The target is a DUF5615 domain-containing protein.

Target sequence: MKYYLDEDLSPKIAEILRKHGIDAVSAHEIGMAQTEDKEHLNLAASEKRCLVTRNRNDFIRLTVQFFHEHRSHSGVLIIPHTLPSDNFSLIARAIMKYDSKHSHDVKSYGIDFLKS

Starting nanobody, numbered sequentially along the chain: EVQLVESGGGLVQPGGSLRLSCAASGFTFSLIVMSWVRQAPGKGLEWIGRIGLEGSTNYNPSLKSLVTISRDNSKNTLYLQMNSLRAEDTATYYCARGAGEEYLLRLMRGGEGGYWGQGTTVTVSS

Predicted starting complex, target first:
Amino acid sequence: MKYYLDEDLSPKIAEILRKHGIDAVSAHEIGMAQTEDKEHLNLAASEKRCLVTRNRNDFIRLTVQFFHEHRSHSGVLIIPHTLPSDNFSLIARAIMKYDSKHSHDVKSYGIDFLKS
Amino acid sequence: EVQLVESGGGLVQPGGSLRLSCAASGFTFSLIVMSWVRQAPGKGLEWIGRIGLEGSTNYNPSLKSLVTISRDNSKNTLYLQMNSLRAEDTATYYCARGAGEEYLLRLMRGGEGGYWGQGTTVTVSS
Repeated sequence: MKYYLDEDLSPKIAEILRKHGIDAVSAHEIGMAQTEDKEHLNLAASEKRCLVTRNRNDFIRLTVQFFHEHRSHSGVLIIPHTLPSDNFSLIARAIMKYDSKHSHDVKSYGIDFLKS
Repeated sequence: EVQLVESGGGLVQPGGSLRLSCAASGFTFSLIVMSWVRQAPGKGLEWIGRIGLEGSTNYNPSLKSLVTISRDNSKNTLYLQMNSLRAEDTATYYCARGAGEEYLLRLMRGGEGGYWGQGTTVTVSS
């Protein structure tokens, strides 16, 4: 599965994931800094990337909006606040565990919560 | 050093077509979302659209029917195809690094280096 980390997540997390063979990019790395959440989701969806974020409410709302506009996305993965934002290795390991359990099939409009 | 060099501008008749090129160097082009921006004489900057890492595009809705953005990562080159050109499409056209419409335009207005080229001028006139 391919991942897109929004700008609230450190690019170090994407670096760790890539070292472990997971295709992940960060908004900071690819020139999407300071764009709106809708643009993060639009690019992630267009390139079949699961969007990874700490912002639950905005991306639930955007998922509903995408559905009404007949636009799909490739999934949203919510990082819970129980995972400290500065513990990049812990977040990356949790994403790796999620990736190992979820094959190449990402359901349209899927929203999952990452468990520690 | 980052460099972006636009080319392919010139004089074109109304209804005509033109393809602009942007040669990129000094960064890993394939890892950066790229945009086109234009400025008509006496007007502000107008974002045209962006292209993602694998070729996905998003356009200014007012220009979507007139433009196509593409990239060739093997040549470090960004392209803008324009069709059915009108007099109001007369502008200087810039390629730029990044996708953020508002943020990118703020950087360009502020003179931040390394994010856009010198531009190429397109004149649509009989």

All structures and binding effects described here are computed predictions, and none has been measured.

The first candidate has glycine in place of Ala99, in the binder's CDR3. According to the prediction, this mutation makes the binder better at holding the target. Ala99 forms a backbone-to-backbone hydrogen bond with target Gly31 and rests against target Met32. Glycine keeps the bond and gives up the packing, so the contacts alone do not explain the gain, although a more flexible backbone may form the bond with less strain. Gly99 is carried forward.

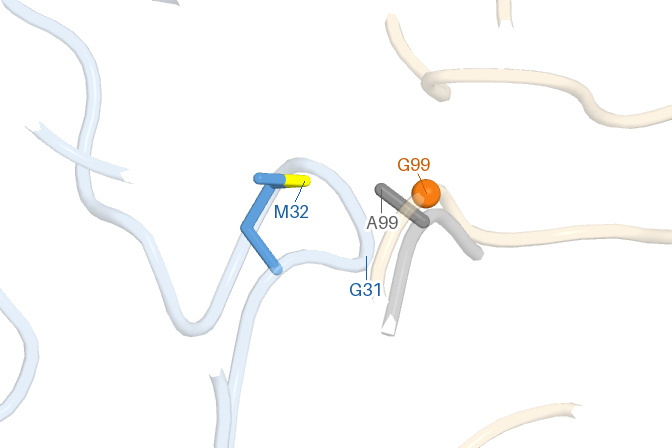
Glycine (orange) in place of binder Ala99 (gray), with target Gly31 and Met32 in blue. Throughout, dashed lines are the polar contacts of just the one model drawn; the description keeps to bonds found in a majority of the models.

Arginine in place of Gly100, the adjacent CDR3 residue, is predicted to be very harmful to binding. Gly100 only grazes target Gly31, Met32 and Thr35, whereas arginine lies against target Thr35, Glu36 and Glu39 and forms a salt bridge with Glu36. These contacts look favorable, which suggests that fitting a side chain here costs more than they return. Gly100 is retained.

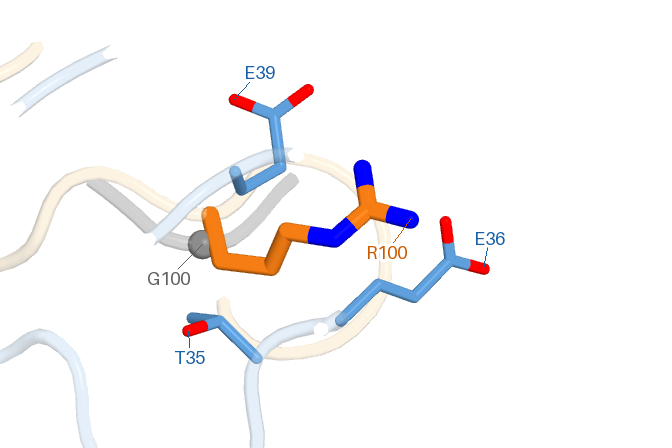
Arginine in place of binder Gly100, with target Thr35, Glu36 and Glu39.

With serine in place of Gly113, also in CDR3, the binder's hold on the target is expected to loosen sharply. Gly113 has no consistent contact with the target, yet the serine candidate cannot be placed on it reliably. The effect is presumably indirect: glycine can adopt backbone angles that other residues disfavor, and the loop may depend on them. The mutation is dropped.

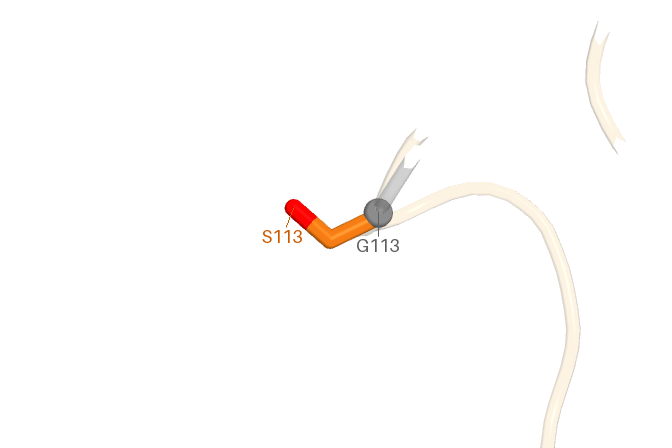
Serine in place of binder Gly113, overlaid on the earlier design's pose, with no target residue near enough to draw.

The next candidate has tyrosine in place of Ile32, in CDR1, and is predicted to be no better or worse at holding the target than the best design so far. Isoleucine sits against target Ile30. The aromatic ring preserves that nonpolar contact and also reaches target Gly31, with no evident benefit from the added surface. Ile32 stays.

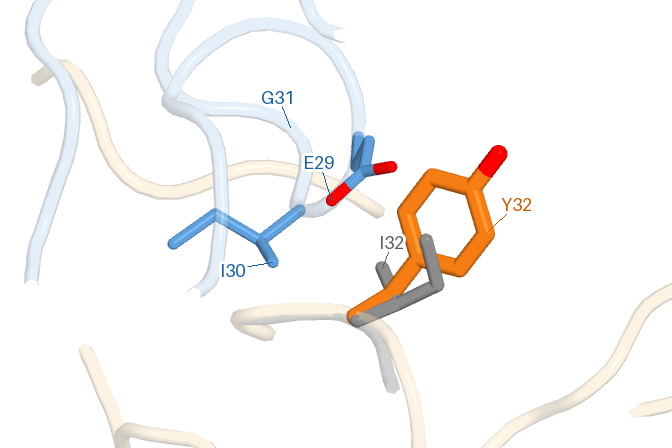
Tyrosine in place of binder Ile32, with target Glu29, Ile30 and Gly31.

For modelled binding, aspartate in place of Leu31 in CDR1 is highly detrimental. The leucine makes only glancing contact with target Glu29 and Ile30, but with aspartate no dependable binding arrangement emerges. A plausible reason is that a carboxylate suits neither neighbor, being repelled by the glutamate and poorly solvated beside the isoleucine. Leu31 is kept.

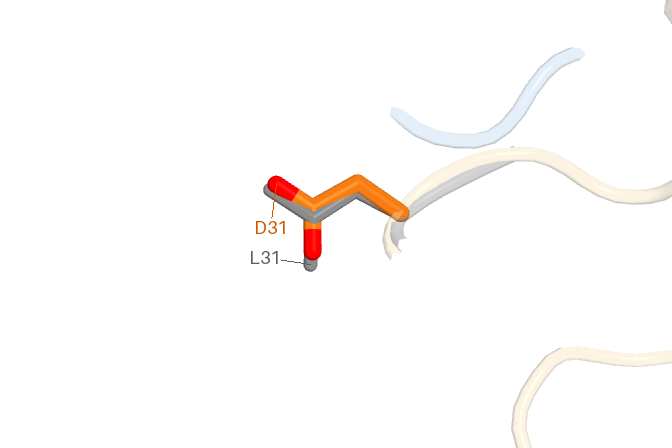
Aspartate in place of binder Leu31, overlaid on the earlier design's pose, where no target residue is close enough to show.

When CDR2 carries arginine in place of Glu54, the predicted hold on the target becomes far looser. Glu54 forms salt bridges with target Lys2 and Arg49, and meets target Glu47 through packing and a backbone hydrogen bond, although it also lies near the like charge of target Asp23. The arginine candidate has no well-defined position on the target. Reversing the charge probably turns the attraction to Lys2 and Arg49 into repulsion, which the nearby acids do not offset. Glu54 remains.

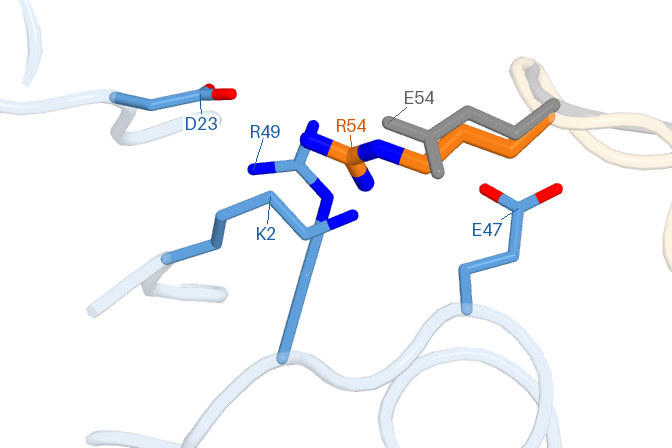
Arginine in place of binder Glu54, superimposed on the earlier design's pose, with target Lys2, Asp23, Glu47 and Arg49.

According to the prediction, aspartate in place of Gly100 in CDR3 makes the binder much worse at holding the target. The glycine's light contact with target Gly31, Met32 and Thr35 gives way to a complex that cannot be modelled with confidence. Repulsion from target Glu36 may contribute, but arginine also fares badly here, so limited room or a need for glycine's flexibility is the simpler inference. The best design so far is unchanged.

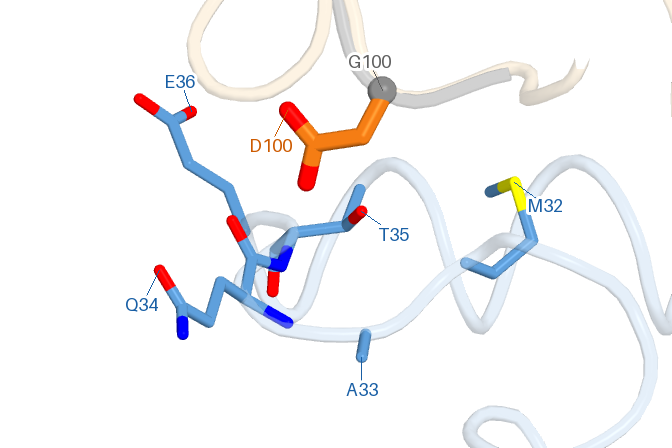
Aspartate in place of binder Gly100, laid onto the earlier design's pose, with target Met32, Ala33, Gln34, Thr35 and Glu36.

Lysine in place of Leu53, in CDR2, is computed to be severely damaging to binding. Leucine nestles against target Ile30 while its backbone hydrogen bonds to target Glu47. With lysine, the binder's placement becomes uncertain. The site appears to need a nonpolar side chain, and partly burying a charged amine beside Ile30 would cost it favorable contact with water. Leu53 is retained.

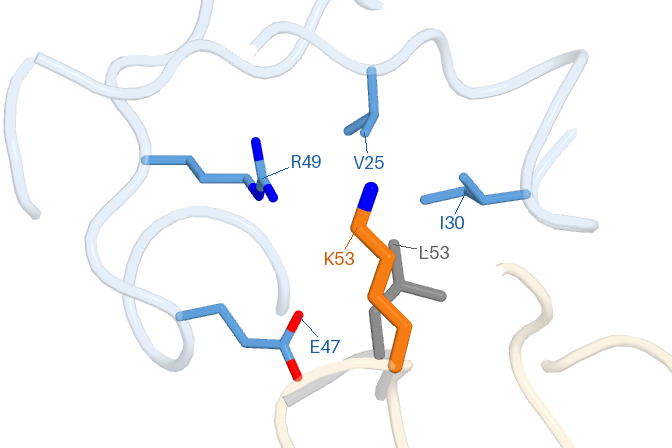
Lysine in place of binder Leu53, overlaid on the earlier design's pose, with target Val25, Ile30, Glu47 and Arg49.

With lysine in place of Arg50 in CDR2, the binder's grip is expected to weaken greatly. Arg50 forms a salt bridge with target Glu39, whereas lysine merely brushes that residue and target Met32. Because the charge is conserved, the loss points to geometry: the longer reach and broad guanidinium group of arginine probably engage the carboxylate in a way that lysine cannot. Arg50 stays.

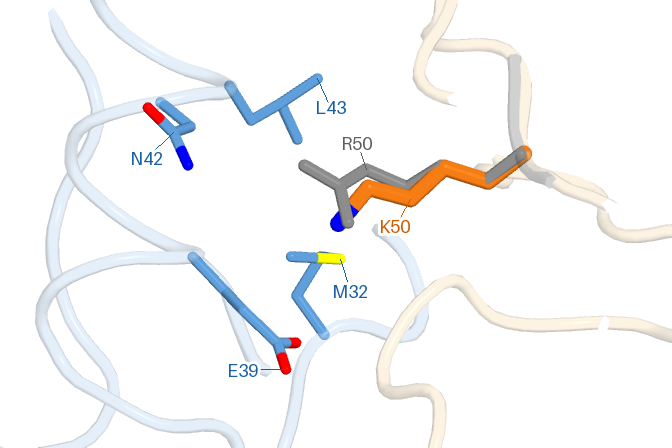
Lysine in place of binder Arg50, with target Met32, Glu39, Asn42 and Leu43.

Arginine in place of Glu102, in CDR3, is predicted to make the binder better at holding the target. Glu102 sits close to target Glu36, bringing like charges together, and arginine replaces this pairing with a salt bridge. Binder Arg106 also gains a hydrogen bond to target Gln34. Exchanging repulsion for attraction is the likely source of the improvement. This candidate, carrying Gly99 and Arg102, becomes the best design so far.

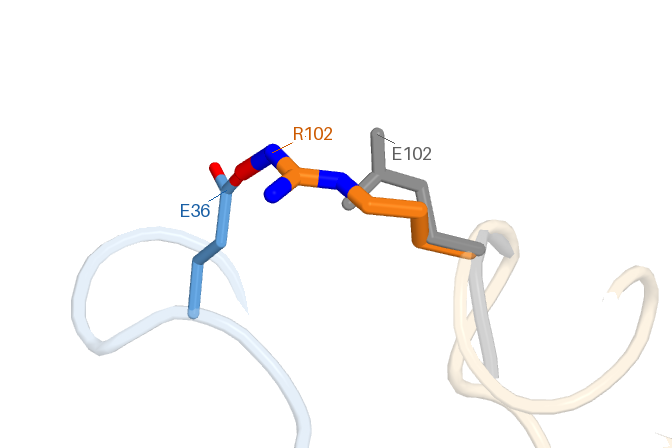
Arginine in place of binder Glu102, with target Glu36.

For predicted binding, histidine in place of Gly100 in CDR3 is very harmful. Where glycine skims target Gly31, Met32 and Thr35, the histidine ring presses against target Gln34 and Thr35. Basic, acidic and aromatic replacements thus all bring large losses, supporting the inference that this part of the loop does best without a side chain. Gly100 is again kept.

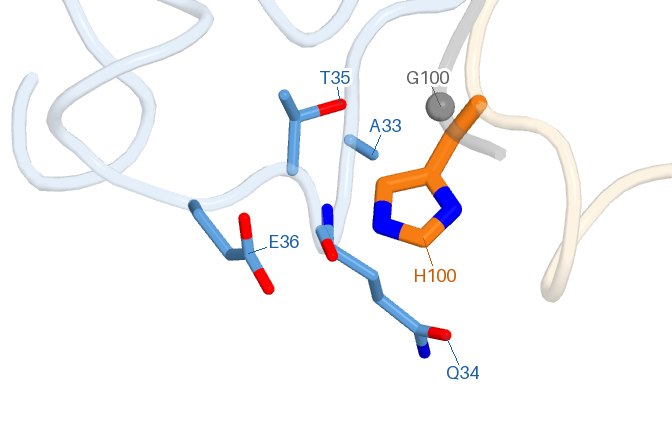
Histidine in place of binder Gly100, with target Ala33, Gln34, Thr35 and Glu36.

Provided leucine is present in place of Ile32 in CDR1, the binder's hold is expected to loosen. Both isomers lie against target Ile30, so the contacts do not account for the difference. Since the much larger tyrosine is tolerated, neither a size limit nor a strict need for isoleucine's branching explains it. The mutation is not carried forward.

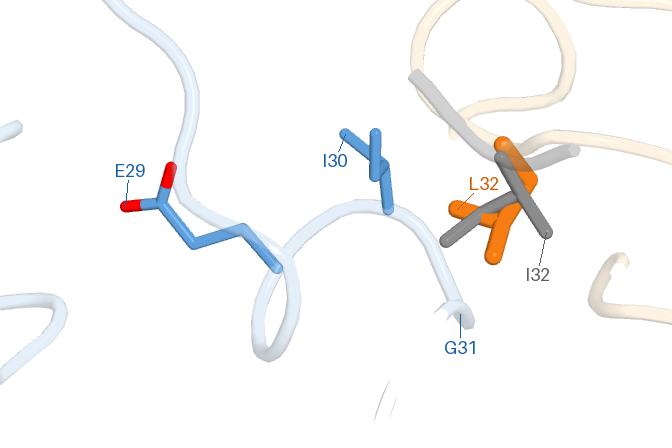
Leucine in place of binder Ile32, with target Glu29, Ile30 and Gly31.

In the prediction, proline in place of Leu53 in CDR2 leaves the binder far less able to hold the target. In the best design so far, this leucine contacts target Val25 and Ile30 and makes a backbone hydrogen bond to target Glu47. The proline candidate yields no trustworthy pose. Like lysine, proline probably fails to supply leucine's nonpolar packing, and its rigid ring and missing amide hydrogen may also disrupt the backbone bond. Leu53 remains.

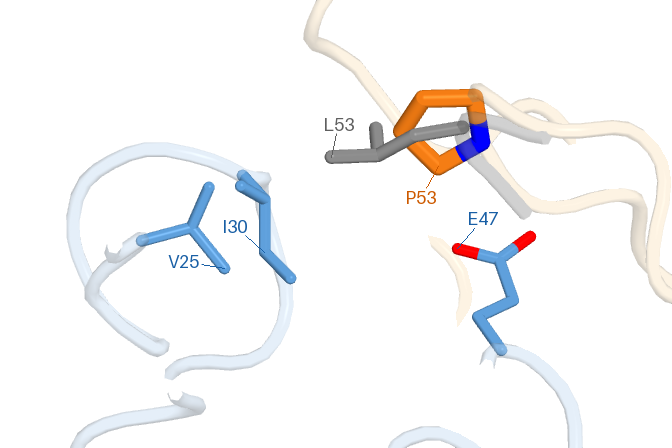
Proline in place of binder Leu53, superimposed on the earlier design's pose, with target Val25, Ile30 and Glu47.

Lysine in place of Arg102, in CDR3, is essentially inconsequential for computed binding. Either residue forms the salt bridge with target Glu36. Positive charge therefore seems sufficient here, in contrast to binder position 50, where the same exchange loses the bridge. The best design so far keeps Arg102.

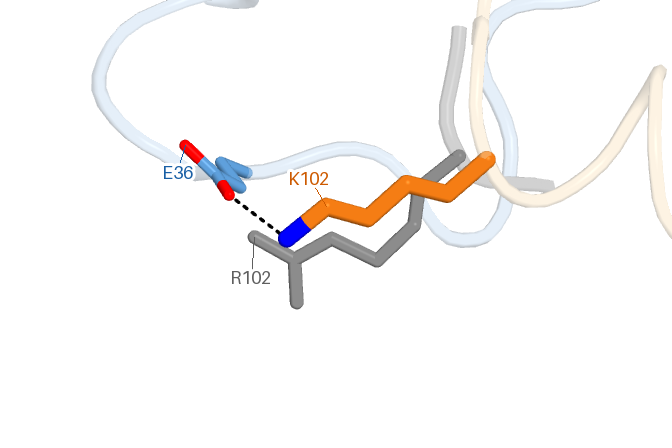
Lysine in place of binder Arg102, with target Glu36.

With arginine in place of Tyr103 in CDR3, the modelled hold on the target loosens. Tyrosine rests on target Gln34. Arginine maintains that contact and adds a hydrogen bond to the backbone of target Ala33, but binder Arg106 loses its hydrogen bond to Gln34. One possibility is that another positive charge near binder Arg102 and Arg106 unsettles the loop. Tyr103 is retained.

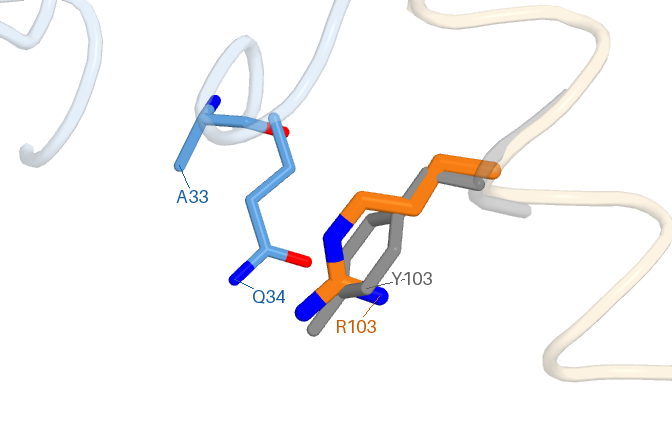
Arginine in place of binder Tyr103, with target Ala33 and Gln34.

According to the prediction, glutamate in place of Tyr103 makes the binder neither better nor worse at holding the target. Glutamate lies against target Gln34 as tyrosine does, and the hydrogen bond from binder Arg106 to Gln34 is again lost. That loss alone is therefore unlikely to explain the arginine result, and charge is the more plausible distinction. Tyr103 stays.

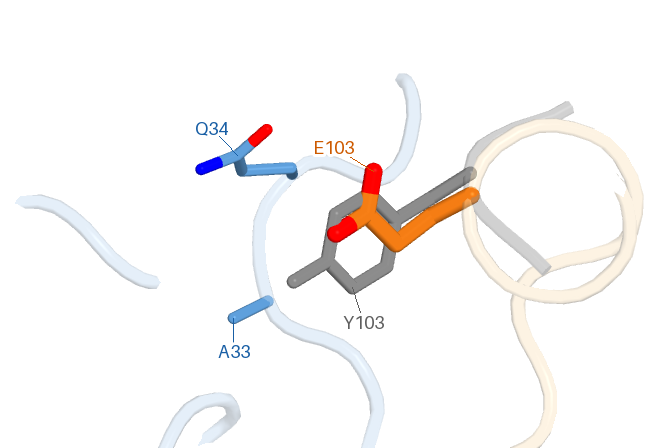
Glutamate in place of binder Tyr103, with target Ala33 and Gln34.

The best design overall combines glycine in place of Ala99 with arginine in place of Glu102. It ranks far above the starting design in predicted binding, and its interface is modelled with moderate confidence.

Final sequence: EVQLVESGGGLVQPGGSLRLSCAASGFTFSLIVMSWVRQAPGKGLEWIGRIGLEGSTNYNPSLKSLVTISRDNSKNTLYLQMNSLRAEDTATYYCARGGGERYLLRLMRGGEGGYWGQGTTVTVSS

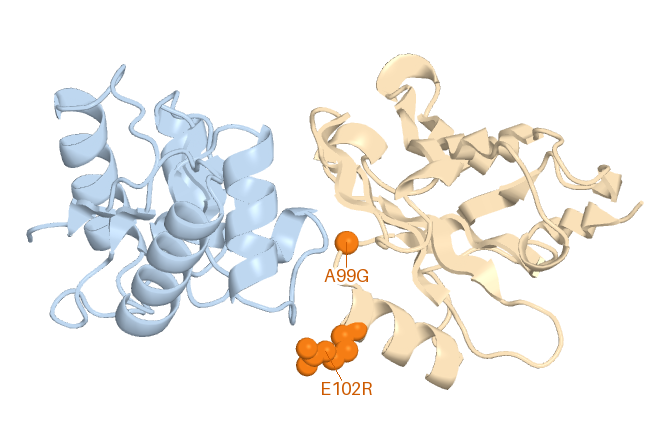
The whole final complex, with the target in pale blue, the binder in pale orange and the side chains that differ from the start as orange spheres.

Against this target, the predictions favor a binder that surrounds target Ile30 with nonpolar side chains and complements the nearby charges. Binder Leu31, Ile32, Val33 and Leu53 supply the packing, which extends to target Val25 and Met32, while the backbones of Val33 and Gly99 pair with those of target Ile30 and Gly31. Binder Leu53, Glu54 and Ser56 hydrogen bond to target Glu47. The roles of Val33 and Ser56 rest on modelled contacts alone. The preferred charges are glutamate at binder position 54 facing target Lys2 and Arg49, arginine at 50 facing target Glu39, and arginine or lysine at 102 facing target Glu36.

The predictions also favor glycine at binder positions 99, 100 and 113, and tolerate tyrosine at 32 and either tyrosine or glutamate at 103, against target Gln34. They disfavor aspartate at 31, leucine at 32, lysine at 50, lysine or proline at 53, glutamate at 102, arginine at 54 or 103, and every side chain tried at 100, even those that add contacts.